# Redesigning a nanobody against the pyocin activator protein PrtN

The nanobody covers a mostly helical surface of PrtN from Rhodobacterales, where leucines and aromatic side chains lie among polar and charged ones. All structures and outcomes here are computed predictions, and no binding has been measured.

Target sequence: MDTTELLLKHYGFRPYIPLAEAGSLWGHTEKTMKDKIDSGEIRLPYFTSDGKQKSVKLVRVANIATILDQRSAEADREFAKLWS

Starting nanobody: QVQLQESGGGLVQAGGSLRLSCAASGRGVELYTIGWFRQAPGKEREFVAAIEWLSGSTKYVDSVKGRFTISRDNSKNTVYLEMNSLKPEDTAVYYCGAAHLFAADTASPDEYVYWGQGTQVTVSS

This is the structural model for those sequences.
Amino acid sequence: MDTTELLLKHYGFRPYIPLAEAGSLWGHTEKTMKDKIDSGEIRLPYFTSDGKQKSVKLVRVANIATILDQRSAEADREFAKLWS
Amino acid sequence: QVQLQESGGGLVQAGGSLRLSCAASGRGVELYTIGWFRQAPGKEREFVAAIEWLSGSTKYVDSVKGRFTISRDNSKNTVYLEMNSLKPEDTAVYYCGAAHLFAADTASPDEYVYWGQGTQVTVSS
Repeated sequence: MDTTELLLKHYGFRPYIPLAEAGSLWGHTEKTMKDKIDSGEIRLPYFTSDGKQKSVKLVRVANIATILDQRSAEADREFAKLWS
Repeated sequence: QVQLQESGGGLVQAGGSLRLSCAASGRGVELYTIGWFRQAPGKEREFVAAIEWLSGSTKYVDSVKGRFTISRDNSKNTVYLEMNSLKPEDTAVYYCGAAHLFAADTASPDEYVYWGQGTQVTVSS
């Protein structure tokens, strides 16, 4: 089961979840998540279904999985350097 | 909210073995990294081992590599620390903690937001 499938299973197979809910994976509030995404610190695009600022901000679960996979790949490369 | 309970500590002779358990309960336990830390009297809490629950990825401090094994049982929501070839310098209170999935440094105790009560491990010579 790949990373996207594991996360989808956790989120009840919703392909999009609220930014506030995704923030739990970092321990961040929605505001902190938004600020860090807007600054470029977290590469997790968010959107609203209707484009309005007051609407719920959503993220794609697959994009969260990509972040985790990228961090895992970086760790594997560092591990290979240390243990080669 | 995640609640953690350690068990399995005790007194053991040098060269012996112990298995610690960290039972986790609460919503979304699988979205945490579980770490084992230890604290000897008068010292700072230090990193021992961690496992990222979702992926099973593990990390160890150098002094325990080859002697300690961290593992998880998803059906019981429990993380284990198998400690073999124990030395007197392994004597400490062992704590399990939970860090968020995207914690920056799982070897840092500051990244851990939930902690158990601790279990004493004493290794006699």

Residues are numbered sequentially along each chain, without an antibody numbering scheme. Every change is in the binder, and each step is built on and compared with the best design so far.

At the start, the binder's CDR3 loop makes most of the contacts. H100 hydrogen-bonds to the backbone of target S24, while L101 and F102 form backbone hydrogen bonds with target L25. L31 in CDR1 rests against target H10 and L25, and L54 in CDR2 against target L6.

## Step 1: G28T and E30R

With G28T and E30R, predicted binding is reduced. Both original CDR1 residues only graze target H10. The variant has no reliable pose, so its contacts cannot explain the loss, and the starting design stays.

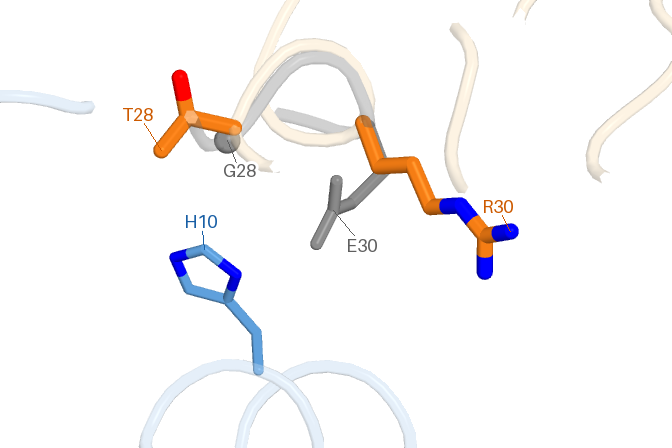
G28T and E30R are overlaid on the earlier pose beside target H10, with old side chains gray, new ones orange and target residues blue. Only one of the repeated predictions is pictured each time, with dashes for its possible hydrogen bonds; the description keeps to bonds found in a majority of the models.

## Step 2: L101F

L101F weakens the modelled interaction and is dropped. The leucine sits against target L25 and L68, whereas the phenylalanine variant cannot be placed with confidence. A rigid aromatic ring may fit this spot poorly despite being hydrophobic.

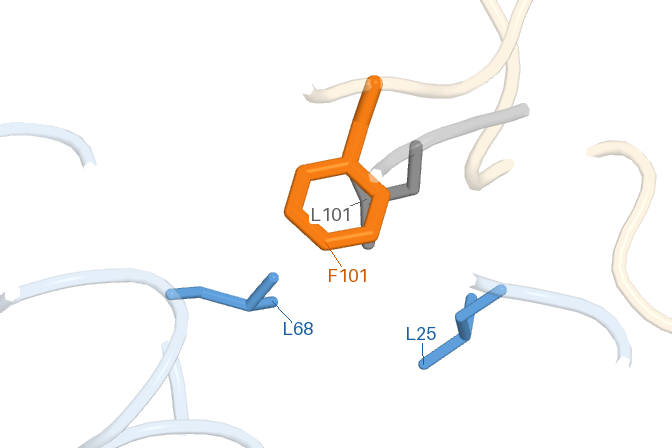
L101F is shown with target L25 and L68.

## Step 3: S55I and F102M

S55I with F102M is predicted to bind better, and both are kept. In CDR2, I55 brushes target T3 and L6, where serine had no steady contact. M102 retains the backbone bond to target L25 and the packing on L25, W26, I67 and L68. It gives up target I64 and trades packing on R71 for a hydrogen bond from its backbone. Flexible methionine may settle more easily into this hydrophobic patch, though either change could account for the gain.

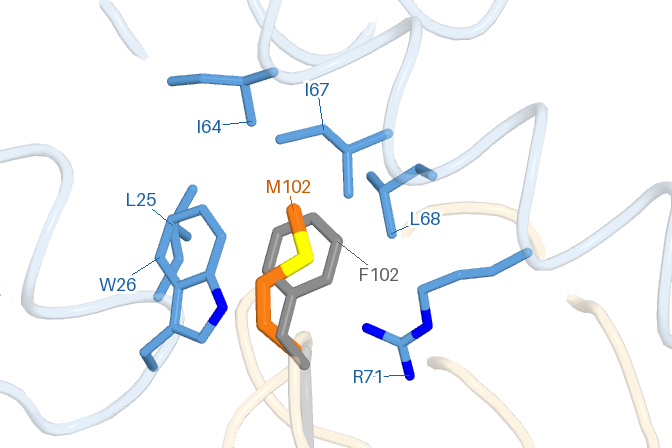
F102M is shown with target L25, W26, I64, I67, L68 and R71.

## Step 4: L31K and M102K

Predicted affinity falls sharply with L31K and M102K, which are discarded. Both original side chains lie against target L25, and M102 also covers target W26, I67 and L68. No dependable pose emerges, but placing charges against these nonpolar groups is a likely cost.

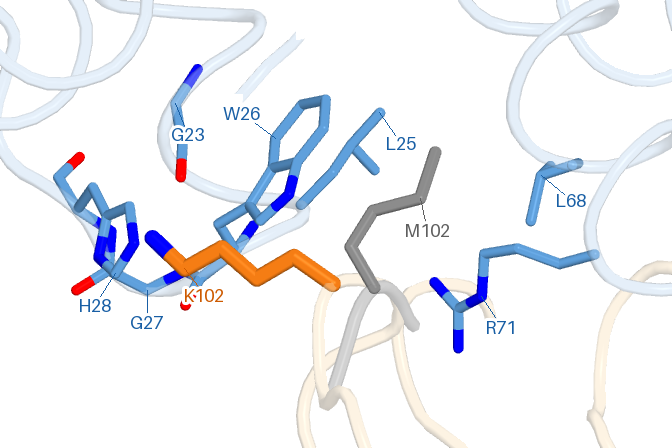
M102K is overlaid on the earlier pose near target L25, W26, L68 and R71.

## Step 5: S57R and L101K

S57R and L101K are predicted to destabilize the complex greatly, and neither is retained. S57 only skims target S72, while L101 rests on target L68. The variant's placement is uncertain. A charge at the leucine contact is the more obvious suspect, but the arginine is not tested separately.

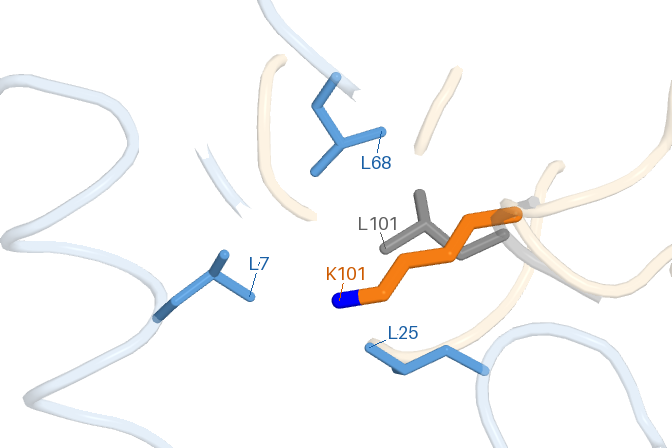
L101K is overlaid on the earlier pose near target L7, L25 and L68.

## Step 6: S57K and A104P

Predicted binding is improved by S57K and A104P, and both carry forward. Where serine hardly reached target S72, K57 hydrogen-bonds to it and forms a salt bridge with target D76. Unlike the lysines of steps 4 and 5, this one lies at a polar spot with an acidic partner. P104 lightly touches target R71, where alanine had no steady contact, and may also stiffen CDR3.

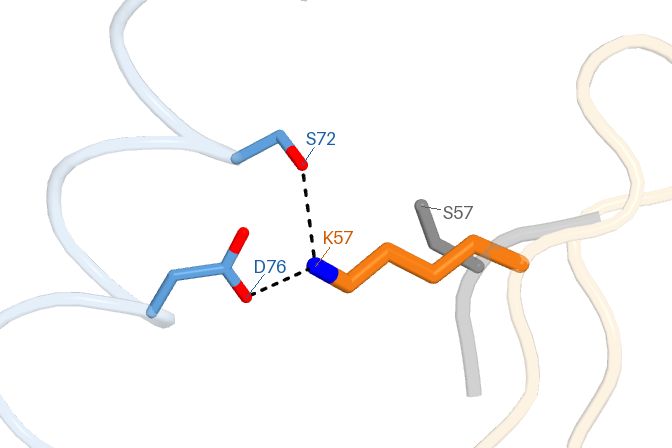
S57K is shown with target S72 and D76.

## Step 7: E52M and D105G

The modelled interaction gets stronger with E52M and D105G, giving a new best design so far. Neither acidic residue had a steady contact. M52 now packs against target L68 and S72, while G105 remains clear of the target. Added packing may help, as may removing negative charge near a helix that carries target D76 and E78.

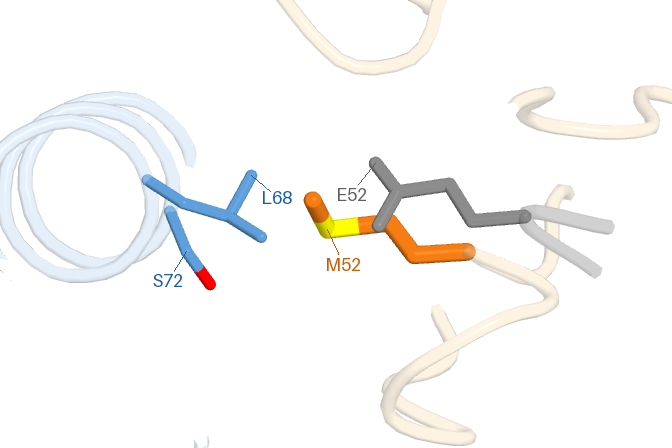
E52M is shown with target L68 and S72.

## Step 8: G28D

G28D alone raises predicted affinity and is kept. Glycine had no steady contact, but aspartate lies against target H10, whose ring can donate a hydrogen bond to a carboxylate. Binder L101 also regains contact with target L25, while M52 loses target S72, so part of the benefit may come from a small shift in pose.

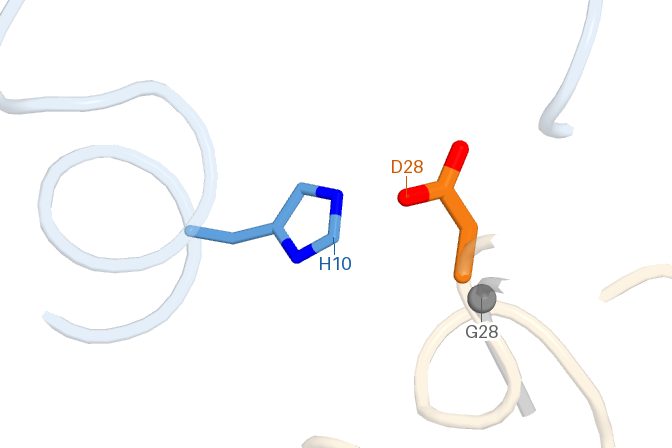
G28D is shown with target H10.

## Step 9: V29I and K59S

V29I and K59S are predicted to stabilize the complex, and both stay. Position 29 has no steady contact before or after. K59 only grazed target A75, D76 and F79, whereas S59 packs on F79, as does the binder's framework residue F47. Removing the long, charged side chain may let the binder approach this ring. Binder M52 and K57 now pack against target S72, although K57 loses its hydrogen bonding there.

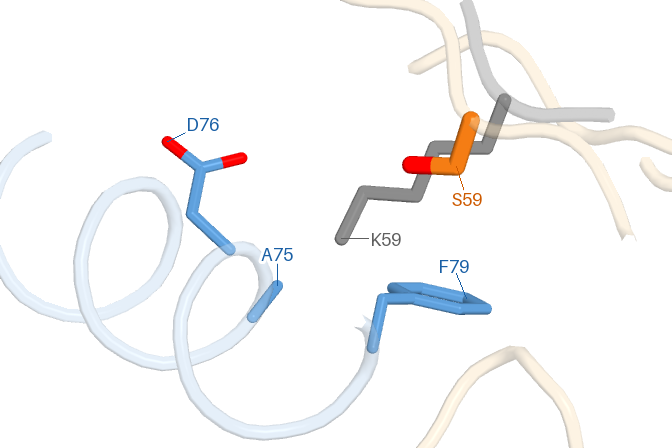
K59S is shown with target A75, D76 and F79.

## Step 10: D28T and P104F

The variant with D28T and P104F is predicted to bind far worse and is set aside. T28 still touches target H10 but lacks the hydrogen bond that D28 makes by this stage, and binder L101 slips off target L25. F104 gains packing on target A75 and a bond from its backbone to target R71. These additions perhaps fail to repay the lost contacts or the loss of proline's rigidity.

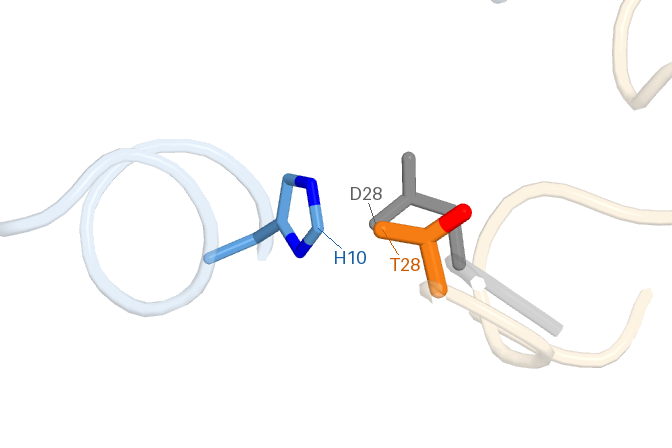
D28T is shown with target H10.

## Step 11: S59M and T106I

Predicted affinity rises with S59M and T106I, which are both adopted. M59 keeps serine's contact with target F79, and I106 packs on the same ring, which threonine scarcely reached. Two nonpolar side chains plausibly cover it better than two hydroxyl-bearing ones. In the binder's framework, V61 gains contact with target W83 as K65 loses it, and in CDR2, M52 leaves target L68.

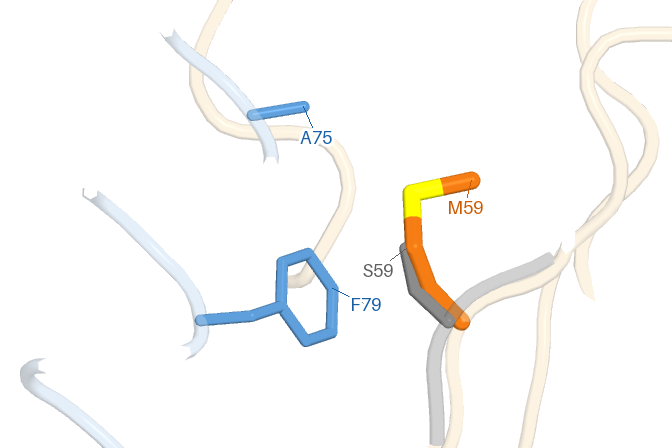
S59M is shown with target A75 and F79.

## Step 12: M59K and M102L

M59K and M102L greatly reduce predicted binding, so both methionines remain. K59 contacts target A75, D76 and F79, with a salt bridge to D76. L102 keeps methionine's contacts and adds target R71. Elsewhere, binder M52 moves from target S72 to L68, D62 loses target W83, and G105 loses its backbone bond to target E78. The local contacts do not explain so large a loss, although a lysine crowding F79 would agree with step 9.

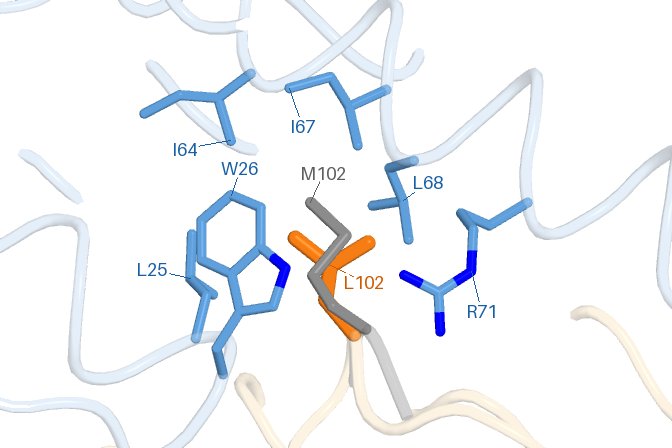
M102L is shown with target L25, W26, I64, I67, L68 and R71.

## Step 13: L31I and L54Q

With L31I and L54Q, the modelled interaction gets weaker, and the pair is dropped. I31 keeps target H10 and L25 and adds S24. Q54 preserves leucine's packing on target L6 and L7 and hydrogen-bonds to the L6 backbone. No lost contact explains the result, though a polar amide may be costly against two leucines.

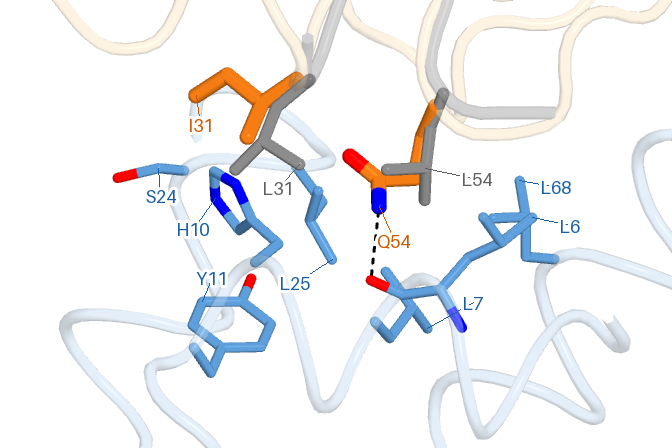
L31I and L54Q are shown with target L6, L7, H10, S24 and L25.

## Step 14: L54F and H100M

Predicted affinity drops steeply with L54F and H100M, and neither is kept. F54 extends beyond target L6 and L7 to H10 and L68. M100 still lies on target W26 and G27 but lacks histidine's hydrogen bond to the S24 backbone. Binder M52 and L101 lose target S72 and L25, respectively. Both the missing bond and the bulky ring could contribute.

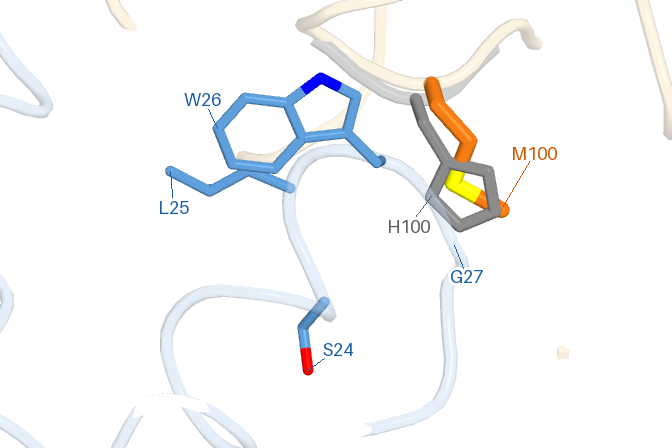
H100M is shown with target S24, L25, W26 and G27.

## Step 15: L54E and P104V

L54E with P104V is predicted to bind worse, leaving the best design so far unchanged. E54 holds target L6 but loses L7, and binder E30 loses its hydrogen bond to target H10. V104 packs on target R71, which proline only brushed. A carboxylate probably suits the leucine patch poorly, and replacing proline may loosen CDR3.

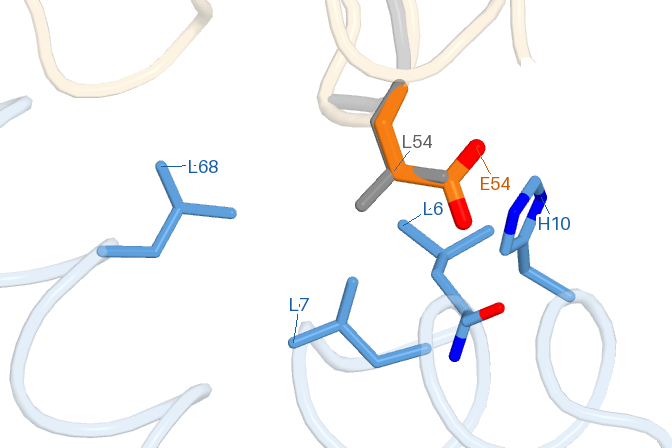
L54E is shown with target L6, L7, H10 and L68.

## Step 16: D28Y and I55F

D28Y and I55F weaken the modelled interaction considerably and are discarded. Y28 lies against target H10 as aspartate did, but without its charge. F55 presses on target T3, L68 and S72, which isoleucine touched only lightly, while binder M52 loses S72. The ring may be displacing its neighbor.

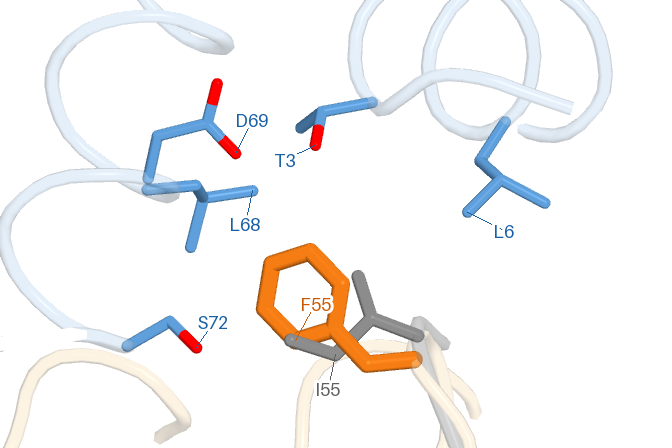
I55F is shown with target T3, L6, L68, D69 and S72.

## Step 17: L54F and I55F

Together, L54F and I55F are predicted to destabilize the complex, and they are not retained. F54 adds target T3 and L68 to leucine's contacts, and F55 packs on target L68 and S72. Binder M52 shifts from target S72 to A75, and M102 loses target L68. Despite new bonds from the CDR3 backbone to target R71, the rings seem to disturb existing packing.

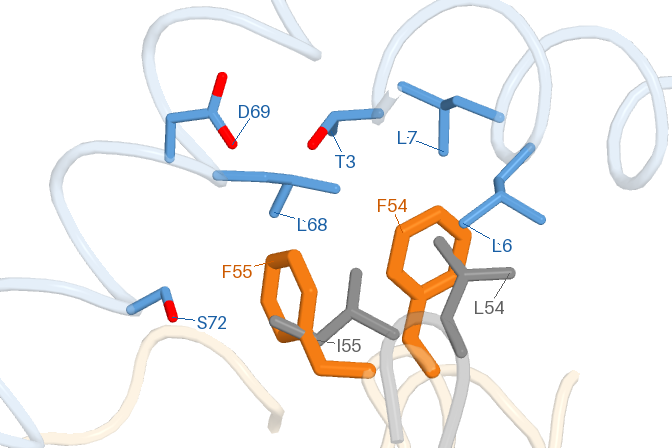
L54F and I55F are shown with target T3, L6, L7, L68, D69 and S72.

## The final design

The best design overall comes from step 11 and carries G28D, V29I, E52M, S55I, S57K, K59M, F102M, A104P, D105G and T106I. It is predicted to bind far better than the starting nanobody, with a confidently modelled interface.

Final nanobody: QVQLQESGGGLVQAGGSLRLSCAASGRDIELYTIGWFRQAPGKEREFVAAIMWLIGKTMYVDSVKGRFTISRDNSKNTVYLEMNSLKPEDTAVYYCGAAHLMAPGIASPDEYVYWGQGTQVTVSS

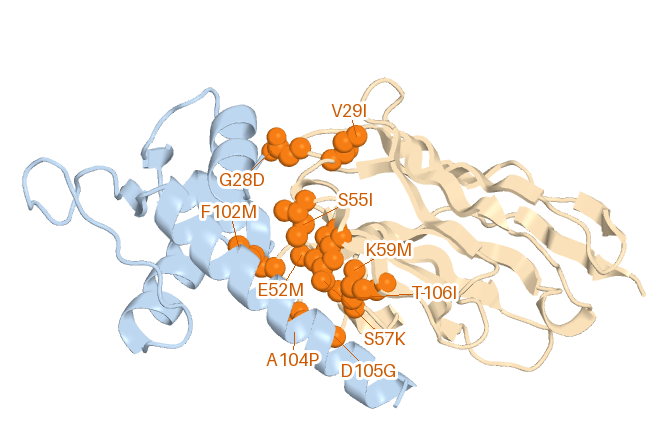
The final complex has the target in pale blue, the binder in pale orange and the side chains that differ from the start as orange spheres.

## What this target wants from a binder

The predictions favor a CDR3 whose backbone bonds to target L25, with leucine at binder position 101 and methionine at 102 covering the patch around target L25, W26, I67 and L68. They favor histidine at 100 for its bond to target S24, leucines at 31 and 54 against target L25, L6 and L7, and methionine at 52 beside target S72. Target F79 and W83 offer a second nonpolar patch, met by binder M59, I106 and framework F47 and V61.

Charge is favored where it has a polar partner, with binder D28 and E30 beside target H10 and K57 beside target D76. The predictions disfavor polar or charged side chains against the target's leucines, lysine at 59, replacing P104, and aromatic rings at 28, 54, 55 or 101. Only G28D and L101F are tested alone, so the other preferences are inferred from paired changes. Extra contacts alone are a poor guide, since several variants gain them and are still predicted to bind worse.